Mutations at the modelled interface between an antibody Fv and Pseudomonas Cro

The starting design was an antibody Fv that sat against the regulatory protein Cro from Pseudomonas, holding it mainly through CDR-H2, CDR-H3 and CDR-L3. All structures here were predicted, and all binding outcomes were computed from their interfaces rather than measured. Residues are numbered sequentially along each chain, not by an antibody scheme.

Target sequence: MERISLSDFVTKIGQARVARALGCKPASIAKALKARRNIEVSVDTDGSCIAQEVRPFPSIAPDDLELQQAKSSSLA

Starting design: VH: QVQLVQSGAEVKKPGSSVKVSCKVSGGSIKRTDINWVRQAPGQGLEWMGRINLLLRMPNYAQKFQGRVTITADESTSTAYMELSSLRSEDTAVYYCARRDKKENKYIWGQGTMVTVSS VL: DIQMTQSPSSLSASVGDRVTITCQASQDVRINVNWYQHKPGKAPNLLISDASSLLTGVPSRFSGSGSGTHFTFTISSLQPEDIATYYCQHATFLTGPTFGQGTKLEIK

Predicted starting complex, target first:
């Protein structure tokens, strides 16, 4: 299986073909790229694909948690 | 049982074209890759290009870009490779191949000898 | 196109020997490298996909490793039936697979 970022895949074969490969609408690909989501595509030799999104964990560091609590207090 | 059956041997003159067929029997070419590989006498394997039938997308090796055209007819389960502007160095056995995911191996055609001579 | 450079071009070894063949890609191909065995009079036979994944029915003495640009194929204990020419191939979907020049393996 070949691994390629979603953006690189779109650059190589075009948004419509990527959407066809993933079984979704071209607009869904455009939205994911605009949102800069970290999506990696595993491509088999027949062009069939599985996509996985990689996100940070934990999503909130201790310093960010303290800032988030401060924001909530000011809104109250 | 999936088999790839290629068209027969051809003798061609320099500057002409050849079109080799590859019929998939016992299965379908839908959603598959059909690859074309050649081997000149005393040489190694050389990938020429493929057609992906999920995406309806051909890709060609840079060496053959502009001389090779790979197509397919899904209704007859047949892929084609056409090589134009033939030269003597194009003398080779031409193979089509596709991957059988169930057996996790490639299924190869029997090969087609193309001889280019004046 | 991605160039695949194989080493050595030929190799002579005894039954039971450990055999190692290397392959260098001209650019990063991650793990997208296949290894083929090609015996005289037969179609090429895929042994290893994705650098290290052994195909169904392939004996466990065959192995592969590597990522990026440097790849290794190993036969842990050479058997007489392993006489063949071996090819590495990058197997990227978009550029198509180019082959190394081959390594001819012979028994002493």
């Amino acid at each position: 299986m070949e691994r390629i970022s979603l953006s690189d895949f779109v650059t190589k074969i075009g948004q419509a073909r990527v959407a066809r490969a993933l079984g979704c609408k071209p607009a869904s690909i455009a939205k994911a790229l605009k949102a800069r989501r970290n999506i990696e595509v595993s491509v088999d030799t027949d062009g069939s694909c599985i996509a996985q999104e990689v996100r940070p964990f934990p999503s909130i560091a201790p310093d960010d948690l303290e800032l988030q609590q401060a924001k909530s207090s000011s809104l109250a | 049982q999936v088999q790839l059956v290629q068209s027969g041997a051809e003798v061609k003159k320099p500057g002409s074209s050849v079109k080799v067929s590859c019929k998939v029997s016992g299965g379908s070419i839908k959603r598959t890759d059909i690859n074309w590989v050649r081997q000149a006498p005393g040489q190694g394997l050389e990938w020429m290009g493929r057609i992906n039938l999920l995406l309806r997308m051909p890709n060609y090796a840079q060496k053959f870009q502009g001389r090779v055209t790979i197509t397919a007819d899904e209704s007859t389960s047949t892929a084609y490779m056409e090589l134009s502007s033939l030269r003597s160095e194009d003398t080779a056995v031409y193979y089509c191949a596709r991957r059988d995911k169930k057996e996790n191996k490639y299924i190869w055609g029997q090969g087609t000898m193309v001889t280019v001579s004046s | 196109d991605i160039q695949m450079t194989q080493s050595p071009s030929s190799l002579s070894a005894s039954v039971g020997d450990r055999v190692t063949i290397t392959c260098q890609a001209s650019q990063d191909v991650r793990i997208n490298v296949n290894w083929y065995q090609h015996k005289p009079g037969k179609a090429p036979n895929l042994l290893i996909s994705d650098a290290s994944s052994l195909l169904t029915g392939v004996p466990s003495r065959f192995s592969g490793s590597g990522s990026g640009t440097h790849f290794t194929f190993t036969i842990s204990s050479l058997q007489p039936e392993d006489i063949a020419t071996y090819y590495c191939q990058h197997a990227t979907f978009l550029t198509g697979p180019t082959f190394g020049q081959g390594t001819k393996l012979e028994i002493k």

Light-chain F93 lay against target V43, T45, D46 and G47 and made a backbone hydrogen bond to E2, while light-chain L94 rested on target I4, F9 and K12. Heavy-chain residues 54 to 57 ran along the target helix bearing I13, R17, R20 and A21. At the target's acidic turn, heavy-chain K101 formed salt bridges with D44 and D46 and a hydrogen bond to S48.

The first mutant combined light-chain R30->D, F93->L and L94->K, and ranked worse than the start. No reliable pose emerged. Aspartate removed a positive charge near target R3, but leucine offered less surface than the F93 ring, and lysine put a charge where L94 had met target I4, F9 and K12. Either CDR-L3 change could have outweighed any electrostatic relief.

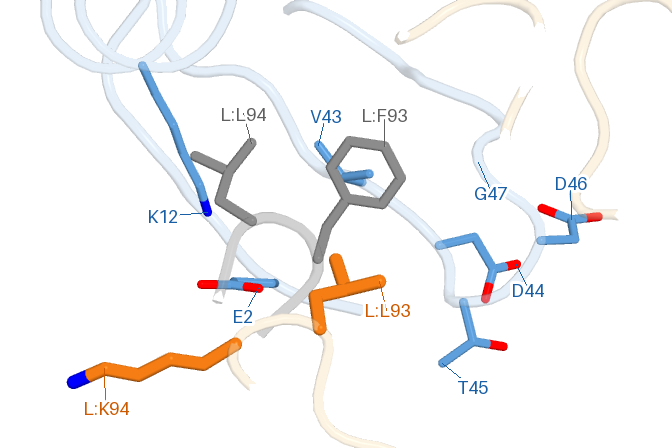
Light-chain F93->L and L94->K near target E2, K12 and V43 to G47, with old side chains in gray, new ones in orange and target residues in blue. The close-ups each come from a single predicted structure, whose polar contacts are dashed; the description keeps to bonds found in a majority of the models.

Heavy-chain L55->D and R99->N with light-chain F93->I also underperformed the start in silico. The model could not place this complex with confidence. Heavy-chain R99 had only grazed target T45, but a charge now replaced the leucine on target A21 and the light-chain ring was again missing, so lost nonpolar packing was a plausible cause.

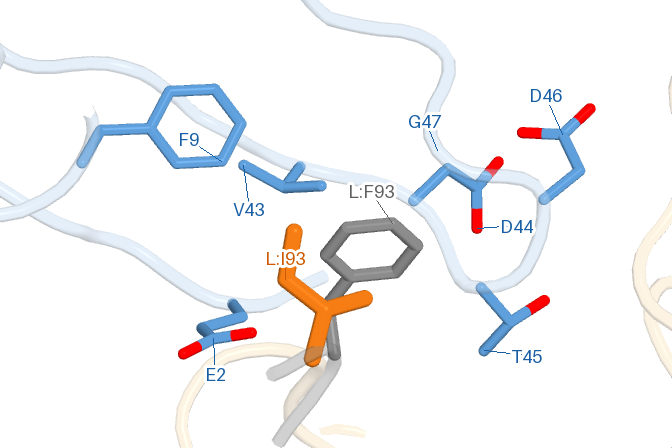
Light-chain F93->I, laid onto the earlier design's pose, with target E2, F9 and V43 to G47.

Light-chain T92->S made predicted binding far stronger. Threonine had merely leaned on target E2, whereas serine hydrogen-bonded to it, perhaps because the hydroxyl could turn more freely without the methyl group. Light-chain N32 gained a hydrogen bond to the backbone of target M1, and the light-chain L94 backbone gained one to target K12. Heavy-chain L55 picked up target R17, although heavy-chain L54 left target S48. This mutant became the running best.

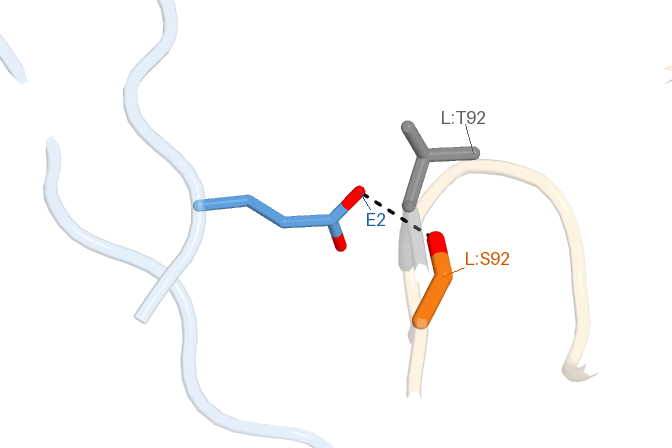
Light-chain T92->S beside target E2.

With heavy-chain L54->E and R99->H and light-chain A91->V added, the design ranked worse. The glutamate made a backbone hydrogen bond to target R20 but no salt bridge, and the valine settled against target T45. In the running best, heavy-chain R99 formed a salt bridge with target D44 and a hydrogen bond to T45. The shorter, largely neutral histidine kept neither, which may explain the decline, though the new bonds to target M1 and K12 also disappeared.

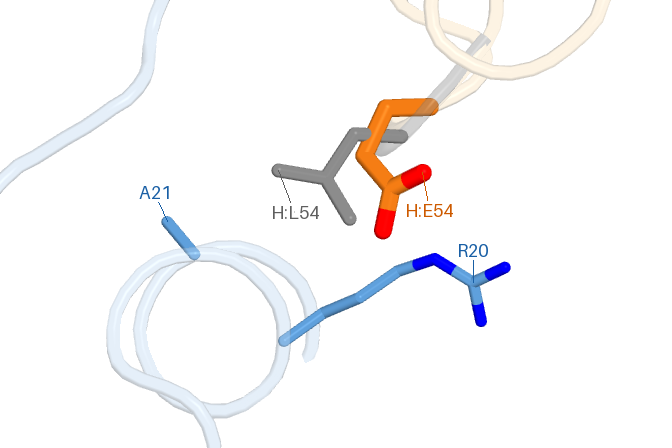
Heavy-chain L54->E with target R20 and A21.

Heavy-chain N52->L and M57->Y together with light-chain L94->Y were predicted to impair binding. Leucine still touched target D46 but could not reproduce the asparagine's hydrogen bond to its backbone. The heavy-chain tyrosine covered target I13 and R17 as methionine had, while the light-chain tyrosine lost target F9 and the backbone bonds to E2 and K12. New contacts elsewhere, including one from heavy-chain R50 to the target T45 backbone, apparently did not compensate.

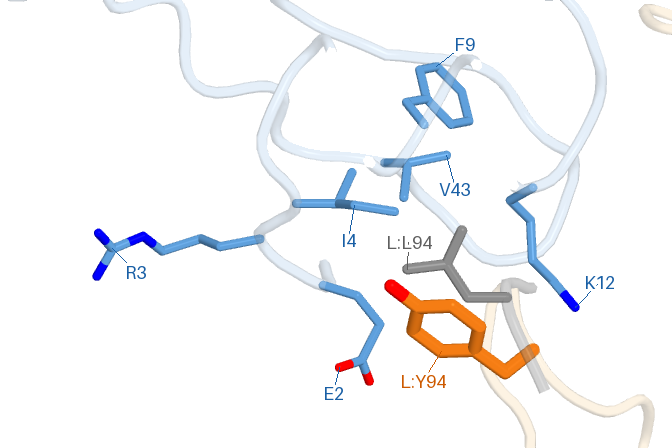
Light-chain L94->Y among target E2, I4, F9, K12 and V43.

Predicted binding was far weaker after heavy-chain N52->Q, R99->T, K101->Y and Y106->G, and no dependable pose remained. All four original side chains had made polar contacts with the target's turn, Y106 through a hydrogen bond to T45. Removing both positive charges that faced target D44 and D46 was probably costly, although no mutation was tested alone.

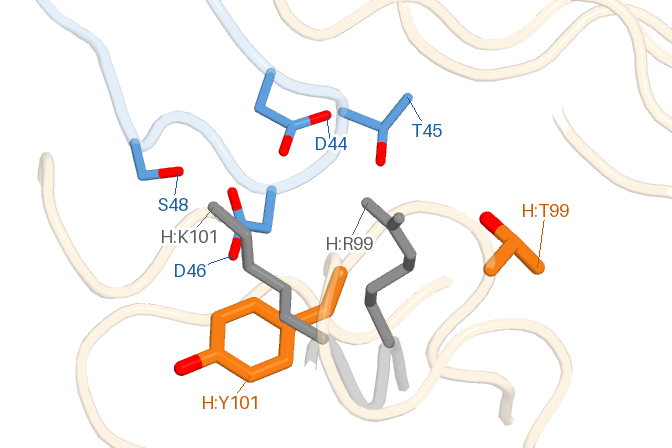
Heavy-chain K101->Y and R99->T, laid onto the earlier design's pose, with target D44, T45, D46 and S48.

On its own, heavy-chain D33->V underperformed the running best in silico. Valine lay against target D46 just as aspartate had. Light-chain F93 exchanged target D46 for F9, and heavy-chain R56 came to rest on target R20. Removing an acid beside another acid might have been expected to help, and the contacts did not explain the result.

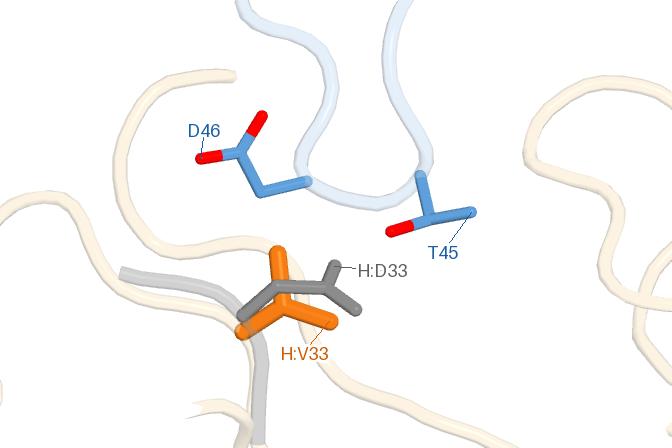
Heavy-chain D33->V next to target T45 and D46.

Heavy-chain L54->K left predicted binding essentially unchanged. Leucine had only brushed target R20 and A21, while lysine lay against A21 and hydrogen-bonded to its backbone. A bond at this probably exposed edge may have been worth little in competition with water. The mutation was not kept.

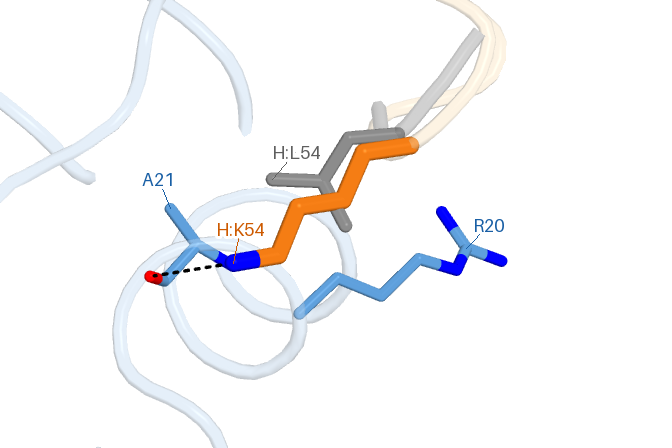
Heavy-chain L54->K with target R20 and A21.

Heavy-chain Y106->R with light-chain N32->S, F93->Y and L94->F ranked far worse. With no trustworthy pose, only the old contacts offered clues. The mutations put at risk the hydrogen bonds from heavy-chain Y106 to target T45 and from light-chain N32 to target M1. They also enlarged both CDR-L3 packing residues at once, adding a hydroxyl that may have fitted poorly near target V43 and G47.

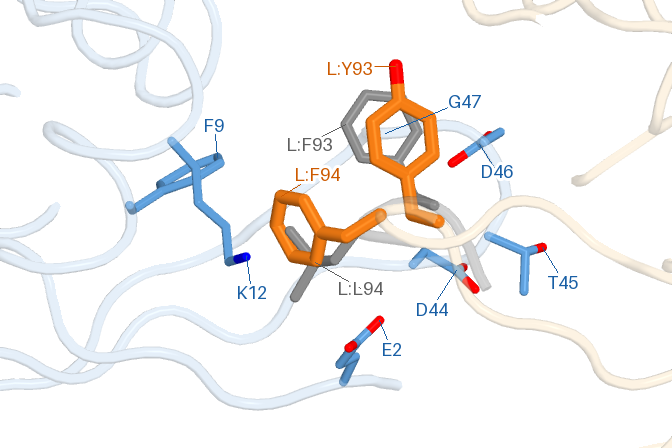
Light-chain F93->Y and L94->F with target E2, F9, K12 and D44 to G47.

The combination of heavy-chain L55->W with light-chain N32->S and L94->W was predicted to impair binding severely. Its placement was again uncertain. The heavy-chain leucine had fitted against target R17 and A21, and the light-chain leucine against E2, I4, F9 and K12. Tryptophan may have been too bulky at either site, and serine too short to reach target M1.

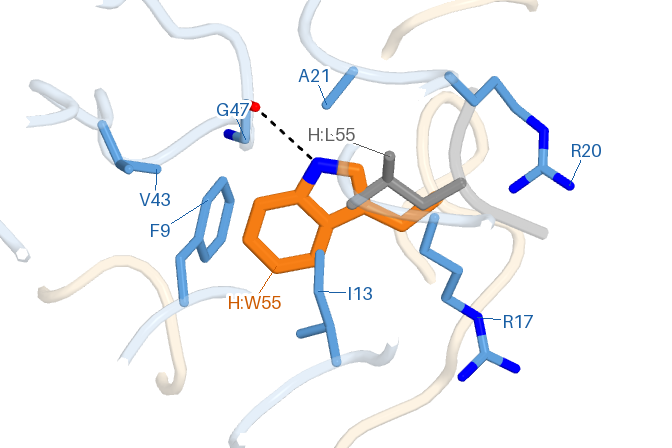
Heavy-chain L55->W with target residues including I13, R17, R20 and A21.

Heavy-chain S28->T ranked about level with the running best and was not retained. Neither side chain made lasting contact with the target, consistent with a neutral exchange outside the interface.

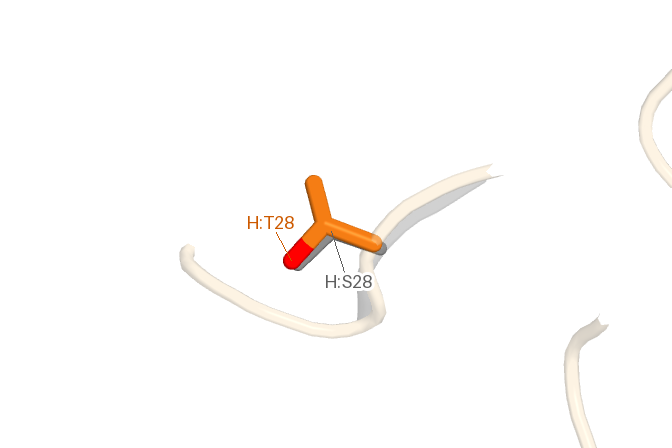
Heavy-chain S28->T, with no target residue near enough to be drawn.

Heavy-chain D33->V combined with light-chain R30->S, L94->F and T95->Y outperformed the running best in silico. The new phenylalanine lost the leucine's backbone hydrogen bonds but kept its packing partners and added target V43, while light-chain F93 traded target D46 for F9 and I13. Serine removed the charge near target R3, although both light-chain bonds to target M1 were lost. The valine stayed on target D46, and the tyrosine made no stable contact.

Fuller hydrophobic packing and reduced repulsion were plausible contributors, but neither was isolated. Heavy-chain D33->V had ranked worse alone and light-chain L94->F had appeared in a much poorer mutant, so either may have depended on its neighbours or simply been carried along. All four mutations entered the running best.

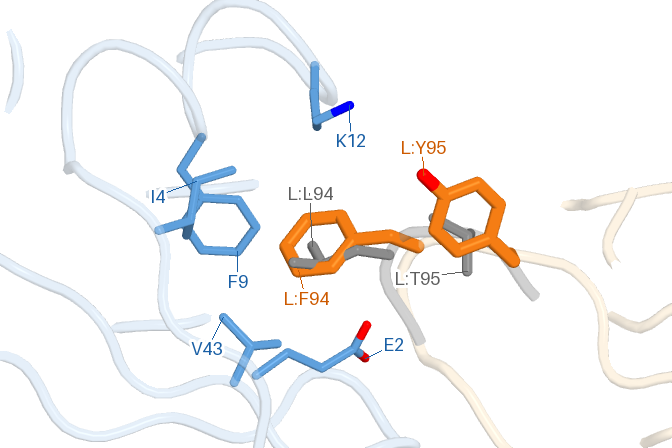
Light-chain L94->F and T95->Y with target E2, I4, F9, K12 and V43.

Heavy-chain R50->H gave weaker predicted binding. Arginine had made only glancing contact with target T45, histidine made none that persisted, and heavy-chain L55 slipped off target R20. The arginine may have supported CDR-H2 or supplied positive charge near the acidic turn, but the contacts alone accounted for little.

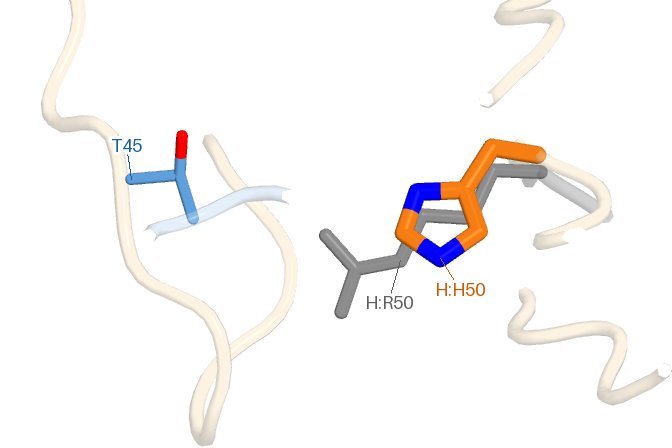
Heavy-chain R50->H near target T45.

Heavy-chain L55->P with light-chain S92->A, F93->I and F94->S underperformed by a wide margin in silico. No convincing pose was found. Alanine lacked the hydroxyl that had bonded to target E2, and both rings covering the hydrophobic patch were gone. Proline, having no amide hydrogen, may also have broken the backbone bond from heavy-chain L55 to target R17.

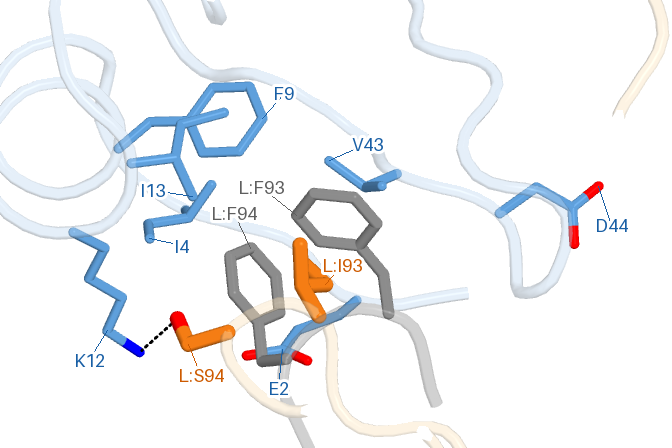
Light-chain F93->I and F94->S with target E2, I4, F9, K12, I13, V43 and D44.

Heavy-chain L54->K and P58->T with light-chain A91->V were predicted to improve binding. Valine sat against target T45, which alanine had scarcely reached. Light-chain N32 recovered its bond to target M1, and light-chain F93 returned to target D46. The lysine only skimmed the target, without the leucine's backbone bond to R20, and the threonine gave up the proline's faint contact with target R17. Since the lysine had earlier been neutral, the valine or a more flexible CDR-H2 seemed a likelier cause, though the valine had also featured in a mutant that ranked worse. All three mutations were kept.

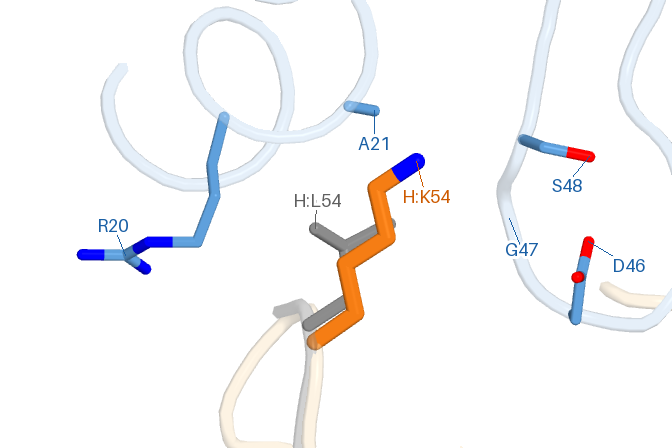
Heavy-chain L54->K with target R20, A21, D46, G47 and S48.

This design was the best overall, with a confidently modelled interface and far stronger predicted binding than the start. It carried heavy-chain D33->V, L54->K and P58->T and light-chain R30->S, A91->V, T92->S, L94->F and T95->Y.

Final design: VH: QVQLVQSGAEVKKPGSSVKVSCKVSGGSIKRTVINWVRQAPGQGLEWMGRINLKLRMTNYAQKFQGRVTITADESTSTAYMELSSLRSEDTAVYYCARRDKKENKYIWGQGTMVTVSS VL: DIQMTQSPSSLSASVGDRVTITCQASQDVSINVNWYQHKPGKAPNLLISDASSLLTGVPSRFSGSGSGTHFTFTISSLQPEDIATYYCQHVSFFYGPTFGQGTKLEIK

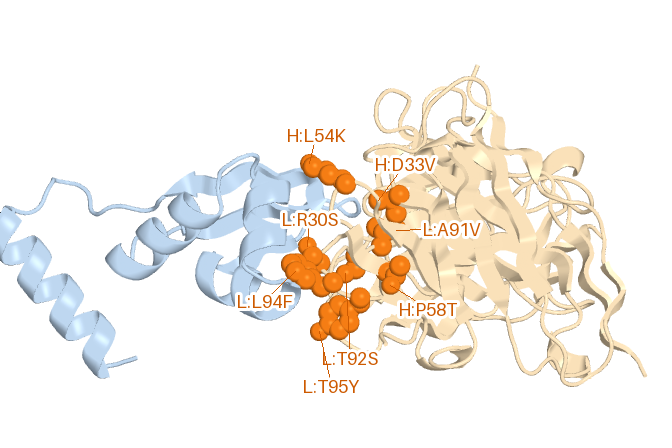
The whole final complex, with the target in pale blue, the binder in pale orange and side chains that differ from the start as orange spheres.

Taken together, the predictions favored a binder that covered the target's hydrophobic patch and met the nearby acids with polar partners. Serine at light-chain 92, bonded to target E2, was the only gain traced to a single mutation. The best design placed phenylalanines at light-chain 93 and 94 over target I4, F9, I13 and V43, with valine at light-chain 91 against T45. The target's D44 and D46 turn appeared to prefer positive charge from heavy-chain R99 and K101 and a hydrogen bond from N52, with R50 retained nearby. Its helix was matched by medium-sized nonpolar side chains, heavy-chain L55 and M57, while heavy-chain 54 accepted leucine or lysine.

The predictions disfavored removing the basic residues around the turn, replacing light-chain F93, putting lysine, serine, tyrosine or tryptophan at light-chain 94, and putting aspartate, proline or tryptophan at heavy-chain 55. Most of these cautions came from combined mutations, so they applied more firmly to each region than to any one substitution.